Client: The target is small ribosomal subunit protein uS9: MQKKQKEPIQSVQVFGRKKSATAVAYCKRGRGNLRVNGRPLELVEPRVLQYKLQEPILLLGKEKFSGVDIRVRVNGGGHVAQIYAIRQAISKALVAYYQKYVDEASKKEVKDILIQYDRTLLVADPRRCEPKKFGGPGARARYQKSYR

My starting design is a 74-residue minibinder: EDLMEELFGSSEEEGNPQYRRVRRQFLRMSRDGEELSAESARIFIAYFRARASRSSVYARFARIYEGFLEELEQ

Predicted starting complex, target first:
Amino acid sequence: MQKKQKEPIQSVQVFGRKKSATAVAYCKRGRGNLRVNGRPLELVEPRVLQYKLQEPILLLGKEKFSGVDIRVRVNGGGHVAQIYAIRQAISKALVAYYQKYVDEASKKEVKDILIQYDRTLLVADPRRCEPKKFGGPGARARYQKSYR
Amino acid sequence: EDLMEELFGSSEEEGNPQYRRVRRQFLRMSRDGEELSAESARIFIAYFRARASRSSVYARFARIYEGFLEELEQ
């Protein structure tokens, strides 16, 4: 047996999120395959939102993705929220891959194009940053939150 | 960022060695380019399934890594 695997697979894992929809993208060196939940990106429904889902690819061009395979799994939320989570996960995955395995100039180019078009491709909705603490019964809730 | 806090921000688990190991491995896959393997996926699935009744975020992550495991084994 010979050790042909001297090099680790160049990969990254990132997350996308919208409301309760959660997407995990696993991006590795590859041939430009983009998949969501085991299906090609082009088959993700609803079809009326395909243009939204395709935004990272259309903005950057297919060539930017030709060196990676991205697998996304999404769960939770409704169909619209899932599309937003997926597109965020894809965008973050490419930026992270370029940062780690390509170079800073190429990463900056990609990131700037995406952010200039729509910040939510890379950055979470600011309204999520306001934590609303619970105040109701029913949790393990005899636990009081105020230990003074 | 926010998800890491939801998954691993509970002070109640700080003393659990499995919690610390899973959190560390999860961070390495996110930050240090550690490869997703079938073994990693199984560890994550078991960890998140055990906690799925506490919060839907754990149930979602269990299902996500179940899907990745199926893809890795094909």

Where does it sit?

Consultant: On a face of the target's sheet, covering Gln13, Phe15, Thr22, Val24 and Tyr26, bordered by Arg17, Arg71, Arg73 and Asn75. Target Ile9 and Lys100 lie at the margins. Every structure and outcome here is a computed prediction, judged at the interface, and none is measured.

Client: Each step mutates the best design so far, the parent. What do D32T and E34V do?

Consultant: Binder Asp32 grazes target Lys100, and binder Glu34 grazes target Ser11. Predicted affinity stays about the same. The replacements also brush target Tyr101 and Tyr26, respectively, and binder Ser30 gains a backbone hydrogen bond to Lys100. Both positions seem peripheral. The starting design remains the parent.

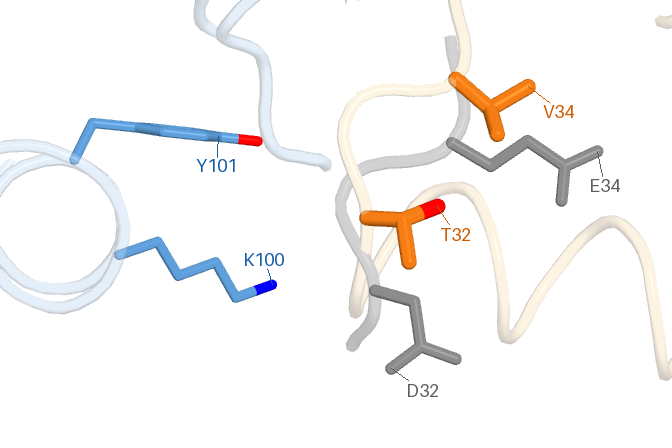
D32T and E34V with target Lys100 and Tyr101; close-ups show old side chains in gray, new ones in orange and target residues in blue. Only one of the repeated predictions is pictured each time, with dashes for its possible hydrogen bonds; the description keeps to bonds found in a majority of the models.

Client: What about E71P?

Consultant: Binder Glu71, in helix 4, forms salt bridges with target Arg71 and Arg73 and a hydrogen bond to the backbone of target Gly38. The mutant is a far poorer predicted binder, with no reliable placement on the target. Proline removes the charge and probably distorts the helix too.

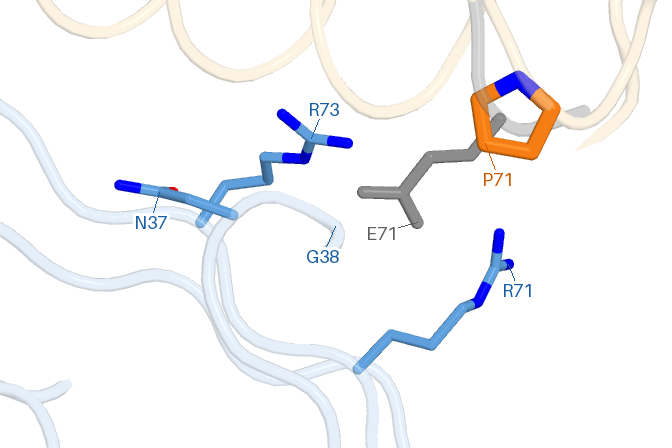
E71P with target Gly38, Arg71 and Arg73.

Client: And E34R?

Consultant: That reverses the charge of the binder's loop glutamate skimming target Ser11. The modelled interaction is essentially unchanged. Arginine only brushes target Ser11 and Tyr26, while binder Ser30 loses its hydrogen bond to target Gln13. Charge here appears unimportant, and the parent stays.

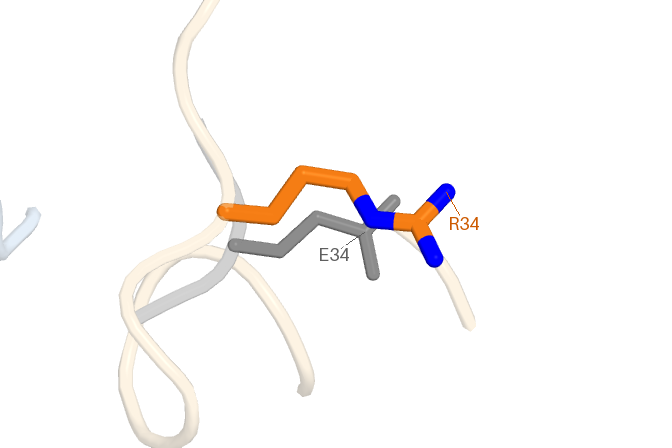
E34R, with no target residue near enough to draw.

Client: How do F26M and R60Q fare together?

Consultant: Binder Phe26, in helix 2, rests on target Phe15. Binder Arg60, in helix 4, hydrogen-bonds to target Thr22 and the Ser20 backbone and lies against Asn75 and Gly76, close to the like-charged Arg17. The pair outperforms the parent in silico and is carried forward. Gln60 keeps those contacts without the like charge. Met26 stays on Phe15, joined by binder Met4, and binder Ser30 now bonds to the backbone of target Gln13. Easier packing or reduced repulsion could be responsible; this step cannot separate them.

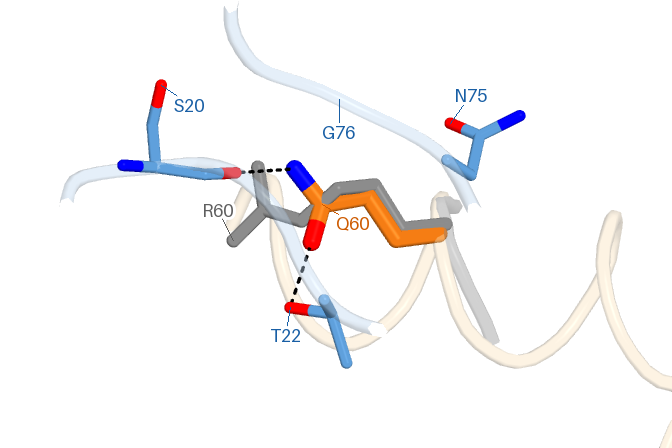
R60Q with target Ser20, Thr22, Asn75 and Gly76.

Client: What happens with E35W and Y65G?

Consultant: Binder Glu35, in a loop, leans on target Ile9, and binder Tyr65, in helix 4, hydrogen-bonds to target Gln13. Predicted affinity is much lower, and no trustworthy arrangement emerges. Glycine removes a large side chain and may loosen the helix, while tryptophan may crowd the loop. Either could be the cause.

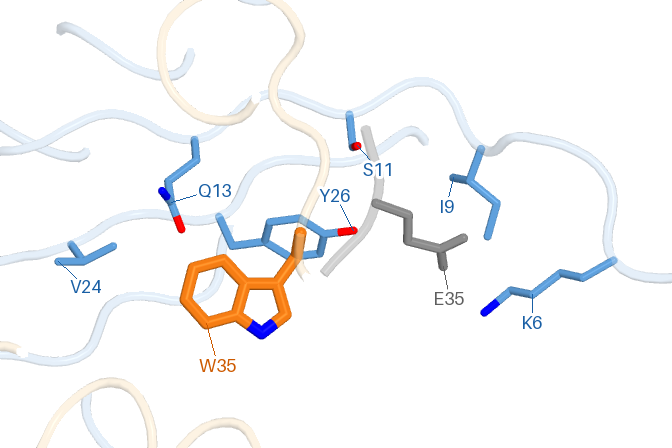
E35W, laid onto the parent's pose, with target Ile9, Ser11 and Tyr26.

Client: Suppose the mutations are L3N, R31I and E35R.

Consultant: Binder Leu3, in helix 1, sits against target Phe15 and Arg17. Binder Arg31 makes a backbone hydrogen bond to target Lys100, and binder Glu35 touches target Ile9. This variant is far inferior by the score. All those contacts persist, though binder Met29 slips off target Gln13, so the contacts explain little. A polar residue against phenylalanine, or added positive charge near a basic target, might be costly.

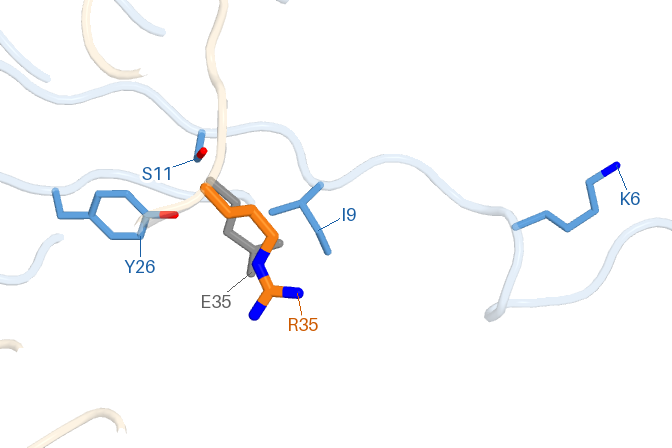
E35R with target Lys6, Ile9, Ser11 and Tyr26.

Client: What if Q60R restores the arginine?

Consultant: Binder Gln60 hydrogen-bonds to target Ser20 and Thr22 and touches Asn75 and Gly76. Predicted affinity hardly moves, so the parent keeps glutamine. Arginine makes the same contacts, again near target Arg17. That repulsion seems minor, which points to F26M as the main source of the earlier gain.

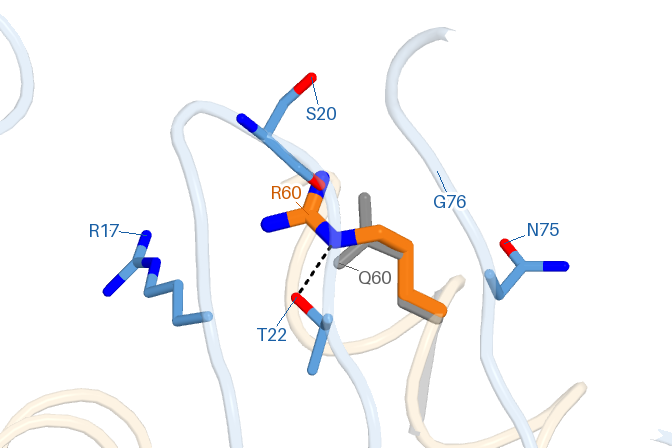
Q60R with target Arg17, Ser20, Thr22, Asn75 and Gly76.

Client: How about F61H?

Consultant: Binder Phe61, in helix 4, covers target Phe15, Thr22 and Val24. The modelled interaction gets much weaker. Histidine makes only glancing contact with them. Its smaller, polar ring probably fills this largely nonpolar patch poorly, and no other mutation shares the blame.

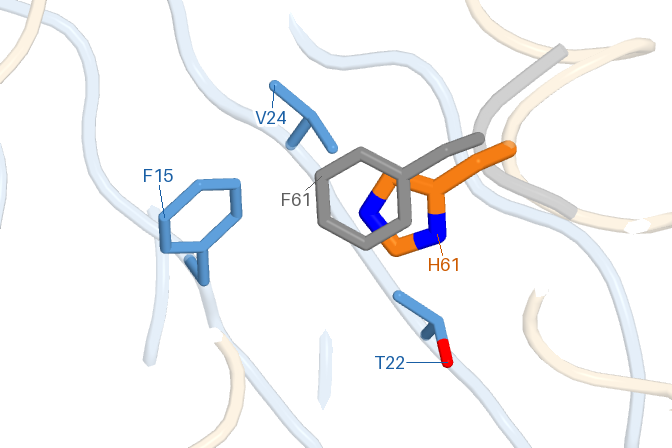
F61H with target Phe15, Thr22 and Val24.

Client: What comes of D32R, L36G and R63Y?

Consultant: Binder Asp32 skims target Lys100. Binder Leu36, in a loop, lies on target Tyr26 and makes a backbone hydrogen bond to it. Binder Arg63 rests on and hydrogen-bonds to target Asn75. The combination underperforms badly in silico. Arg32 finds no lasting partner, Gly36 scarcely reaches Tyr26, and Tyr63 keeps the packing without the hydrogen bond. The binder shifts, and helix 1 loses contacts with target Phe15 and Arg17. Losing the leucine anchor is a plausible cause, though not an isolated one.

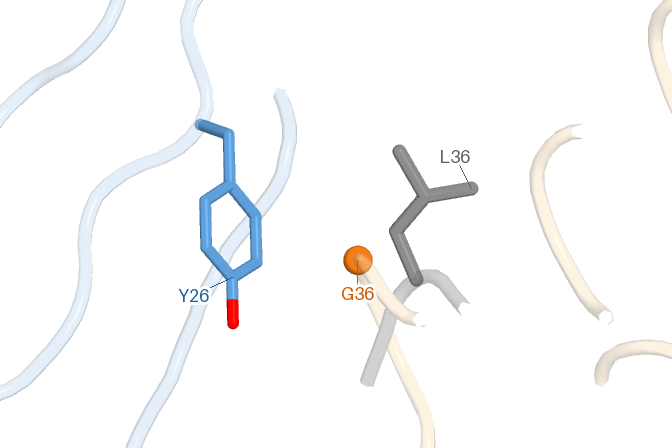
L36G with target Tyr26.

Client: And L3I, Y19H and E71D?

Consultant: Binder Leu3 contacts target Phe15 and Arg17, while binder Tyr19 has no regular partner on the target. In this parent, binder Glu71 pairs with target Arg73 and bonds to the Gly38 backbone. The result is a better predicted binder and becomes the parent. Ile3 keeps leucine's contacts, and His19 stays out of the interface. Asp71 gives up Gly38 but forms salt bridges with both target Arg71 and Arg73, and binder Gly67 gains a backbone hydrogen bond to Arg73. The shorter acid may fit those arginines better, although the credit belongs to the whole set.

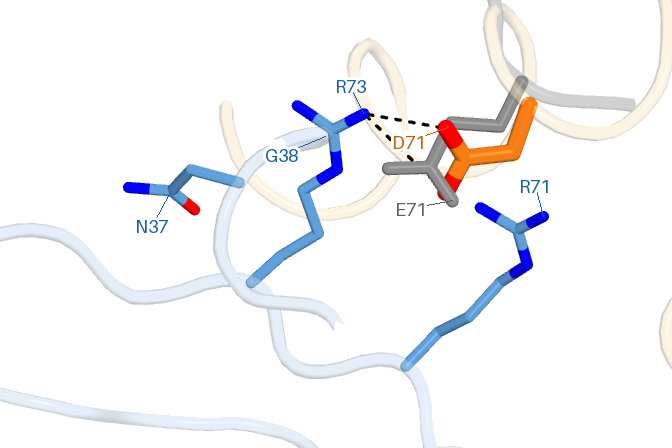
E71D with target Gly38, Arg71 and Arg73.

Client: What do Y65H and D71K do?

Consultant: Binder Tyr65 hydrogen-bonds to target Gln13, and binder Asp71 pairs with target Arg71 and Arg73. Predicted affinity is lower. His65 bonds to target Tyr26 instead, and Lys71 merely grazes target Gly38 and Arg73. Binder Met26 also leaves target Phe15, despite new contacts elsewhere. Lysine facing arginines is probably unfavorable, but histidine may contribute.

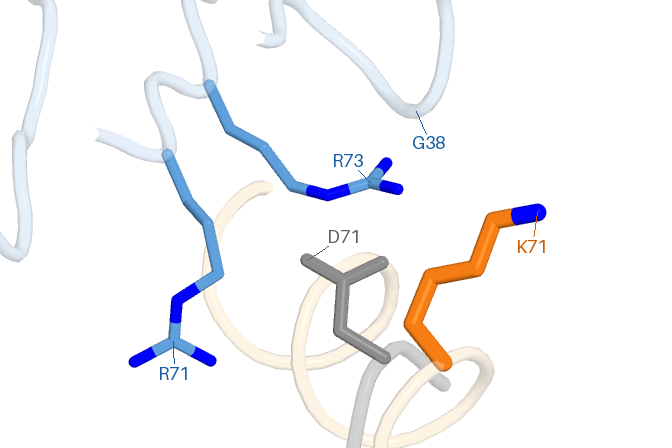
D71K with target Gly38, Arg71 and Arg73.

Client: How does I64L compare?

Consultant: Binder Ile64, in helix 4, nestles against target Thr22, Val24, Arg73 and Asn75. The mutant is inferior by the score. Leucine keeps Arg73 and Asn75 and reaches target Val74, but leaves Thr22 and Val24. The two side chains are the same size, so isoleucine's branch near the backbone likely matches this surface better.

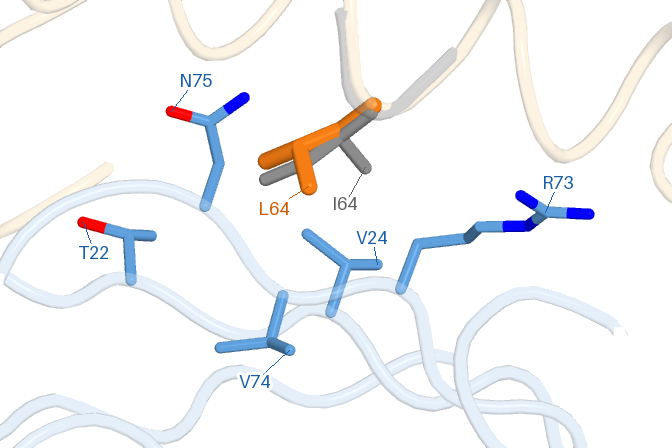
I64L with target Thr22, Val24, Arg73, Val74 and Asn75.

Client: What about M29A with R63Q?

Consultant: Binder Met29, in helix 2, lies against target Gln13, and their backbones hydrogen-bond. Binder Arg63 rests on target Asn75. Together the mutations make the modelled interaction far weaker. Ala29 only skims target Val12 and Gln13, while Gln63 hydrogen-bonds to Asn75. Binder Met4 and Ser30 also lose their holds on target Phe15 and the Gln13 backbone. Alanine may be too small to seat this helix, though R63Q cannot be excluded.

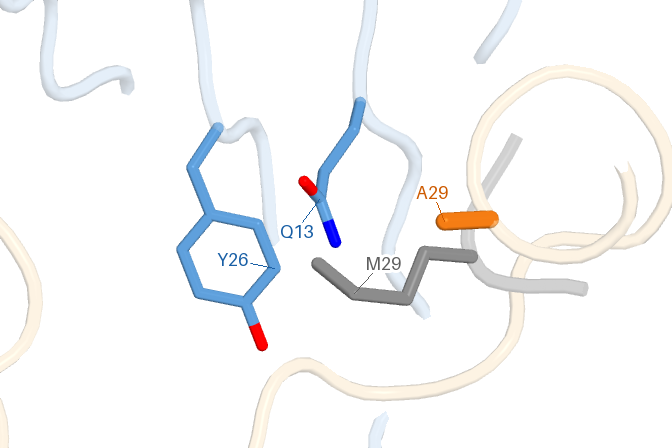
M29A with target Gln13 and Tyr26.

Client: And E6P with F68Y?

Consultant: Binder Glu6, in helix 1, forms a salt bridge with target Arg17. Binder Phe68, in helix 4, fits against target Val24, Tyr26, Arg71 and Arg73. This is a much poorer predicted binder, and its position on the target is unresolved. Proline removes the acid and may break the helix, while tyrosine's hydroxyl may lack room. Their effects cannot be separated.

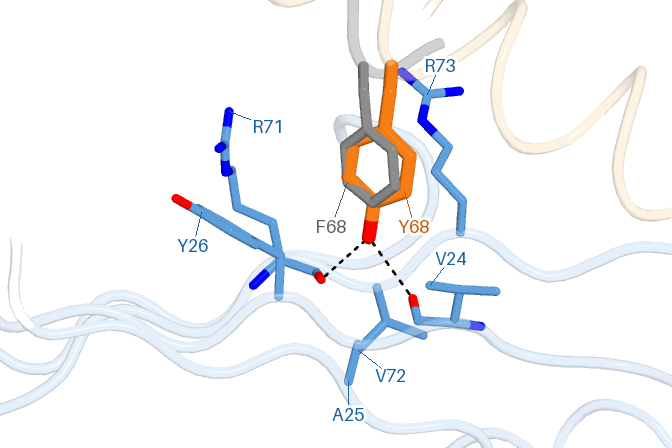
F68Y with target Val24, Tyr26, Arg71 and Arg73.

Client: What does I43L do?

Consultant: Binder Ile43, in helix 3, makes no consistent contact with the target. The mutant performs on a par with the parent in silico and is not adopted. Leucine stays out of the interface too. Binder Met4 loses target Phe15 and binder Ser30 loses the target's Gln13 backbone, so those contacts seem dispensable.

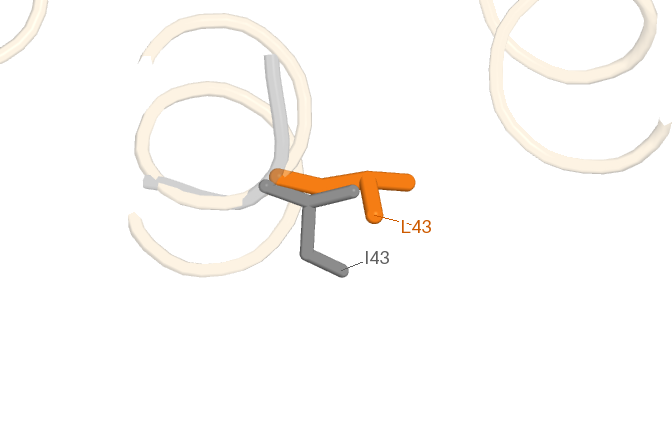
I43L, with no target residue within drawing range.

Client: Suppose E6W, M26L and I64N go in together.

Consultant: Binder Glu6 pairs with target Arg17, binder Met26 rests on target Phe15, and binder Ile64 covers target Thr22, Val24, Arg73 and Asn75. Predicted affinity falls steeply. Trp6 lies against target Arg17, Ser20 and Thr22 without a salt bridge. Leu26 leaves Phe15 and just brushes target Gln13. Asn64 hydrogen-bonds to Asn75 but loses Thr22. The new contacts apparently cannot replace the charge pairing and nonpolar packing, and no single mutation can be blamed.

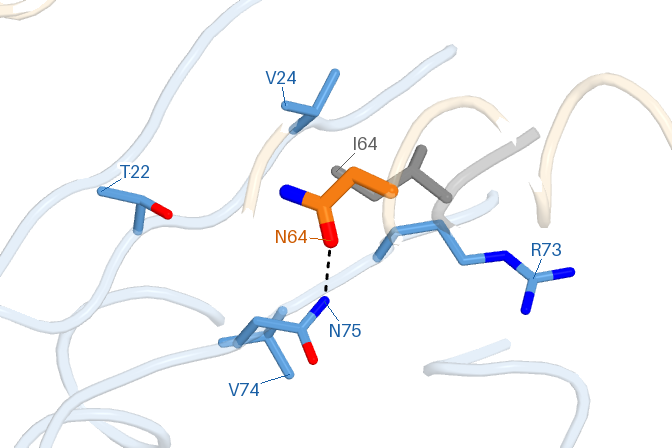
I64N with target Thr22, Val24, Arg73 and Asn75.

Client: How about A50E and Q60R?

Consultant: Binder Ala50, in helix 3, has no steady partner on the target, and binder Gln60 hydrogen-bonds to target Ser20 and Thr22. By the score, the variant is level with the parent, which stays. Glu50 gains no contact, and Arg60 preserves the hydrogen bonds, which may matter more than its charge.

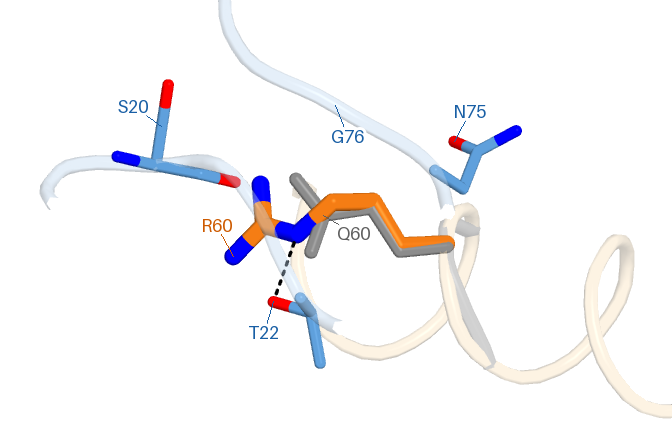
Q60R with target Ser20, Thr22, Asn75 and Gly76.

Client: What happens with L36M?

Consultant: Binder Leu36 lies on target Tyr26, with a backbone hydrogen bond to it. The modelled interaction gets stronger, and this becomes the parent. Methionine keeps both contacts. Binder Ser30 gains a hydrogen bond to target Gln13, while binder Gly33 loses one to target Ser11. The flexible side chain may settle better on the ring, but the contacts alone do not explain the gain.

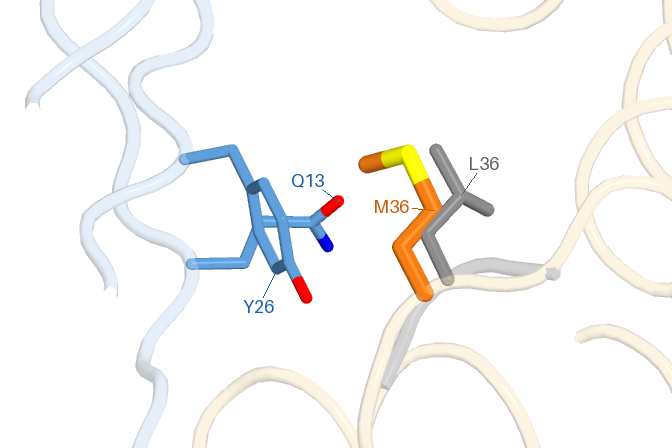
L36M with target Gln13 and Tyr26.

Client: And M29L with Q60R?

Consultant: Binder Met29 rests on target Gln13, backbone bonded to backbone, and binder Gln60 hydrogen-bonds to target Ser20 and Thr22. The variant is neither a better nor a poorer predicted binder, so the parent stands. Leucine and arginine both preserve the contacts, suggesting that another sizeable nonpolar residue can serve at binder position 29.

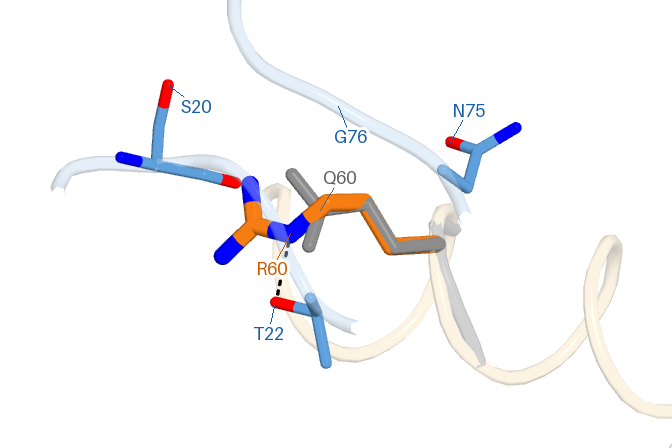
Q60R beside target Ser20, Thr22, Asn75 and Gly76.

Client: Which design comes out best?

Consultant: The one carrying L3I, Y19H, F26M, L36M, R60Q and E71D. It is a far better predicted binder than the start, with a confidently modelled interface. Its sequence is: EDIMEELFGSSEEEGNPQHRRVRRQMLRMSRDGEEMSAESARIFIAYFRARASRSSVYAQFARIYEGFLEDLEQ

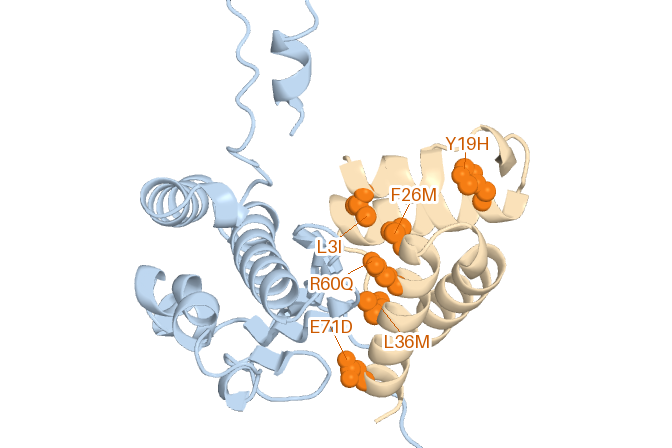
The final complex, with the target in pale blue, the binder in pale orange and side chains that differ from the start as orange spheres.

Client: So what does this target want from a binder?

Consultant: The predictions favor closely fitted nonpolar side chains on the sheet. The clearest cases are binder Phe61 over target Phe15, Thr22 and Val24, binder Ile64 beside it, and binder Met36 on target Tyr26. Methionine also seems preferred at binder position 26, against Phe15. With less direct evidence, they favor binder Ile3 on Phe15, Phe68 over Val24 and Tyr26, and methionine or leucine at 29 against target Gln13.

Around that patch, they favor acids facing the target's arginines: binder Glu6 at Arg17, and binder Asp71 at Arg71 and Arg73. Binder Tyr65 supplies a hydrogen bond to target Gln13, and either glutamine or arginine at binder position 60 supplies them to target Ser20 and Thr22. Binder positions 34, 43 and 50 tolerate the changes tried.

They disfavor histidine at binder position 61, leucine at 64 and proline at 71. Judging only from combined mutations, they also argue against lysine facing the arginines, losing the acid at binder position 6, and trimming binder residues 29, 36 or 65 to alanine or glycine.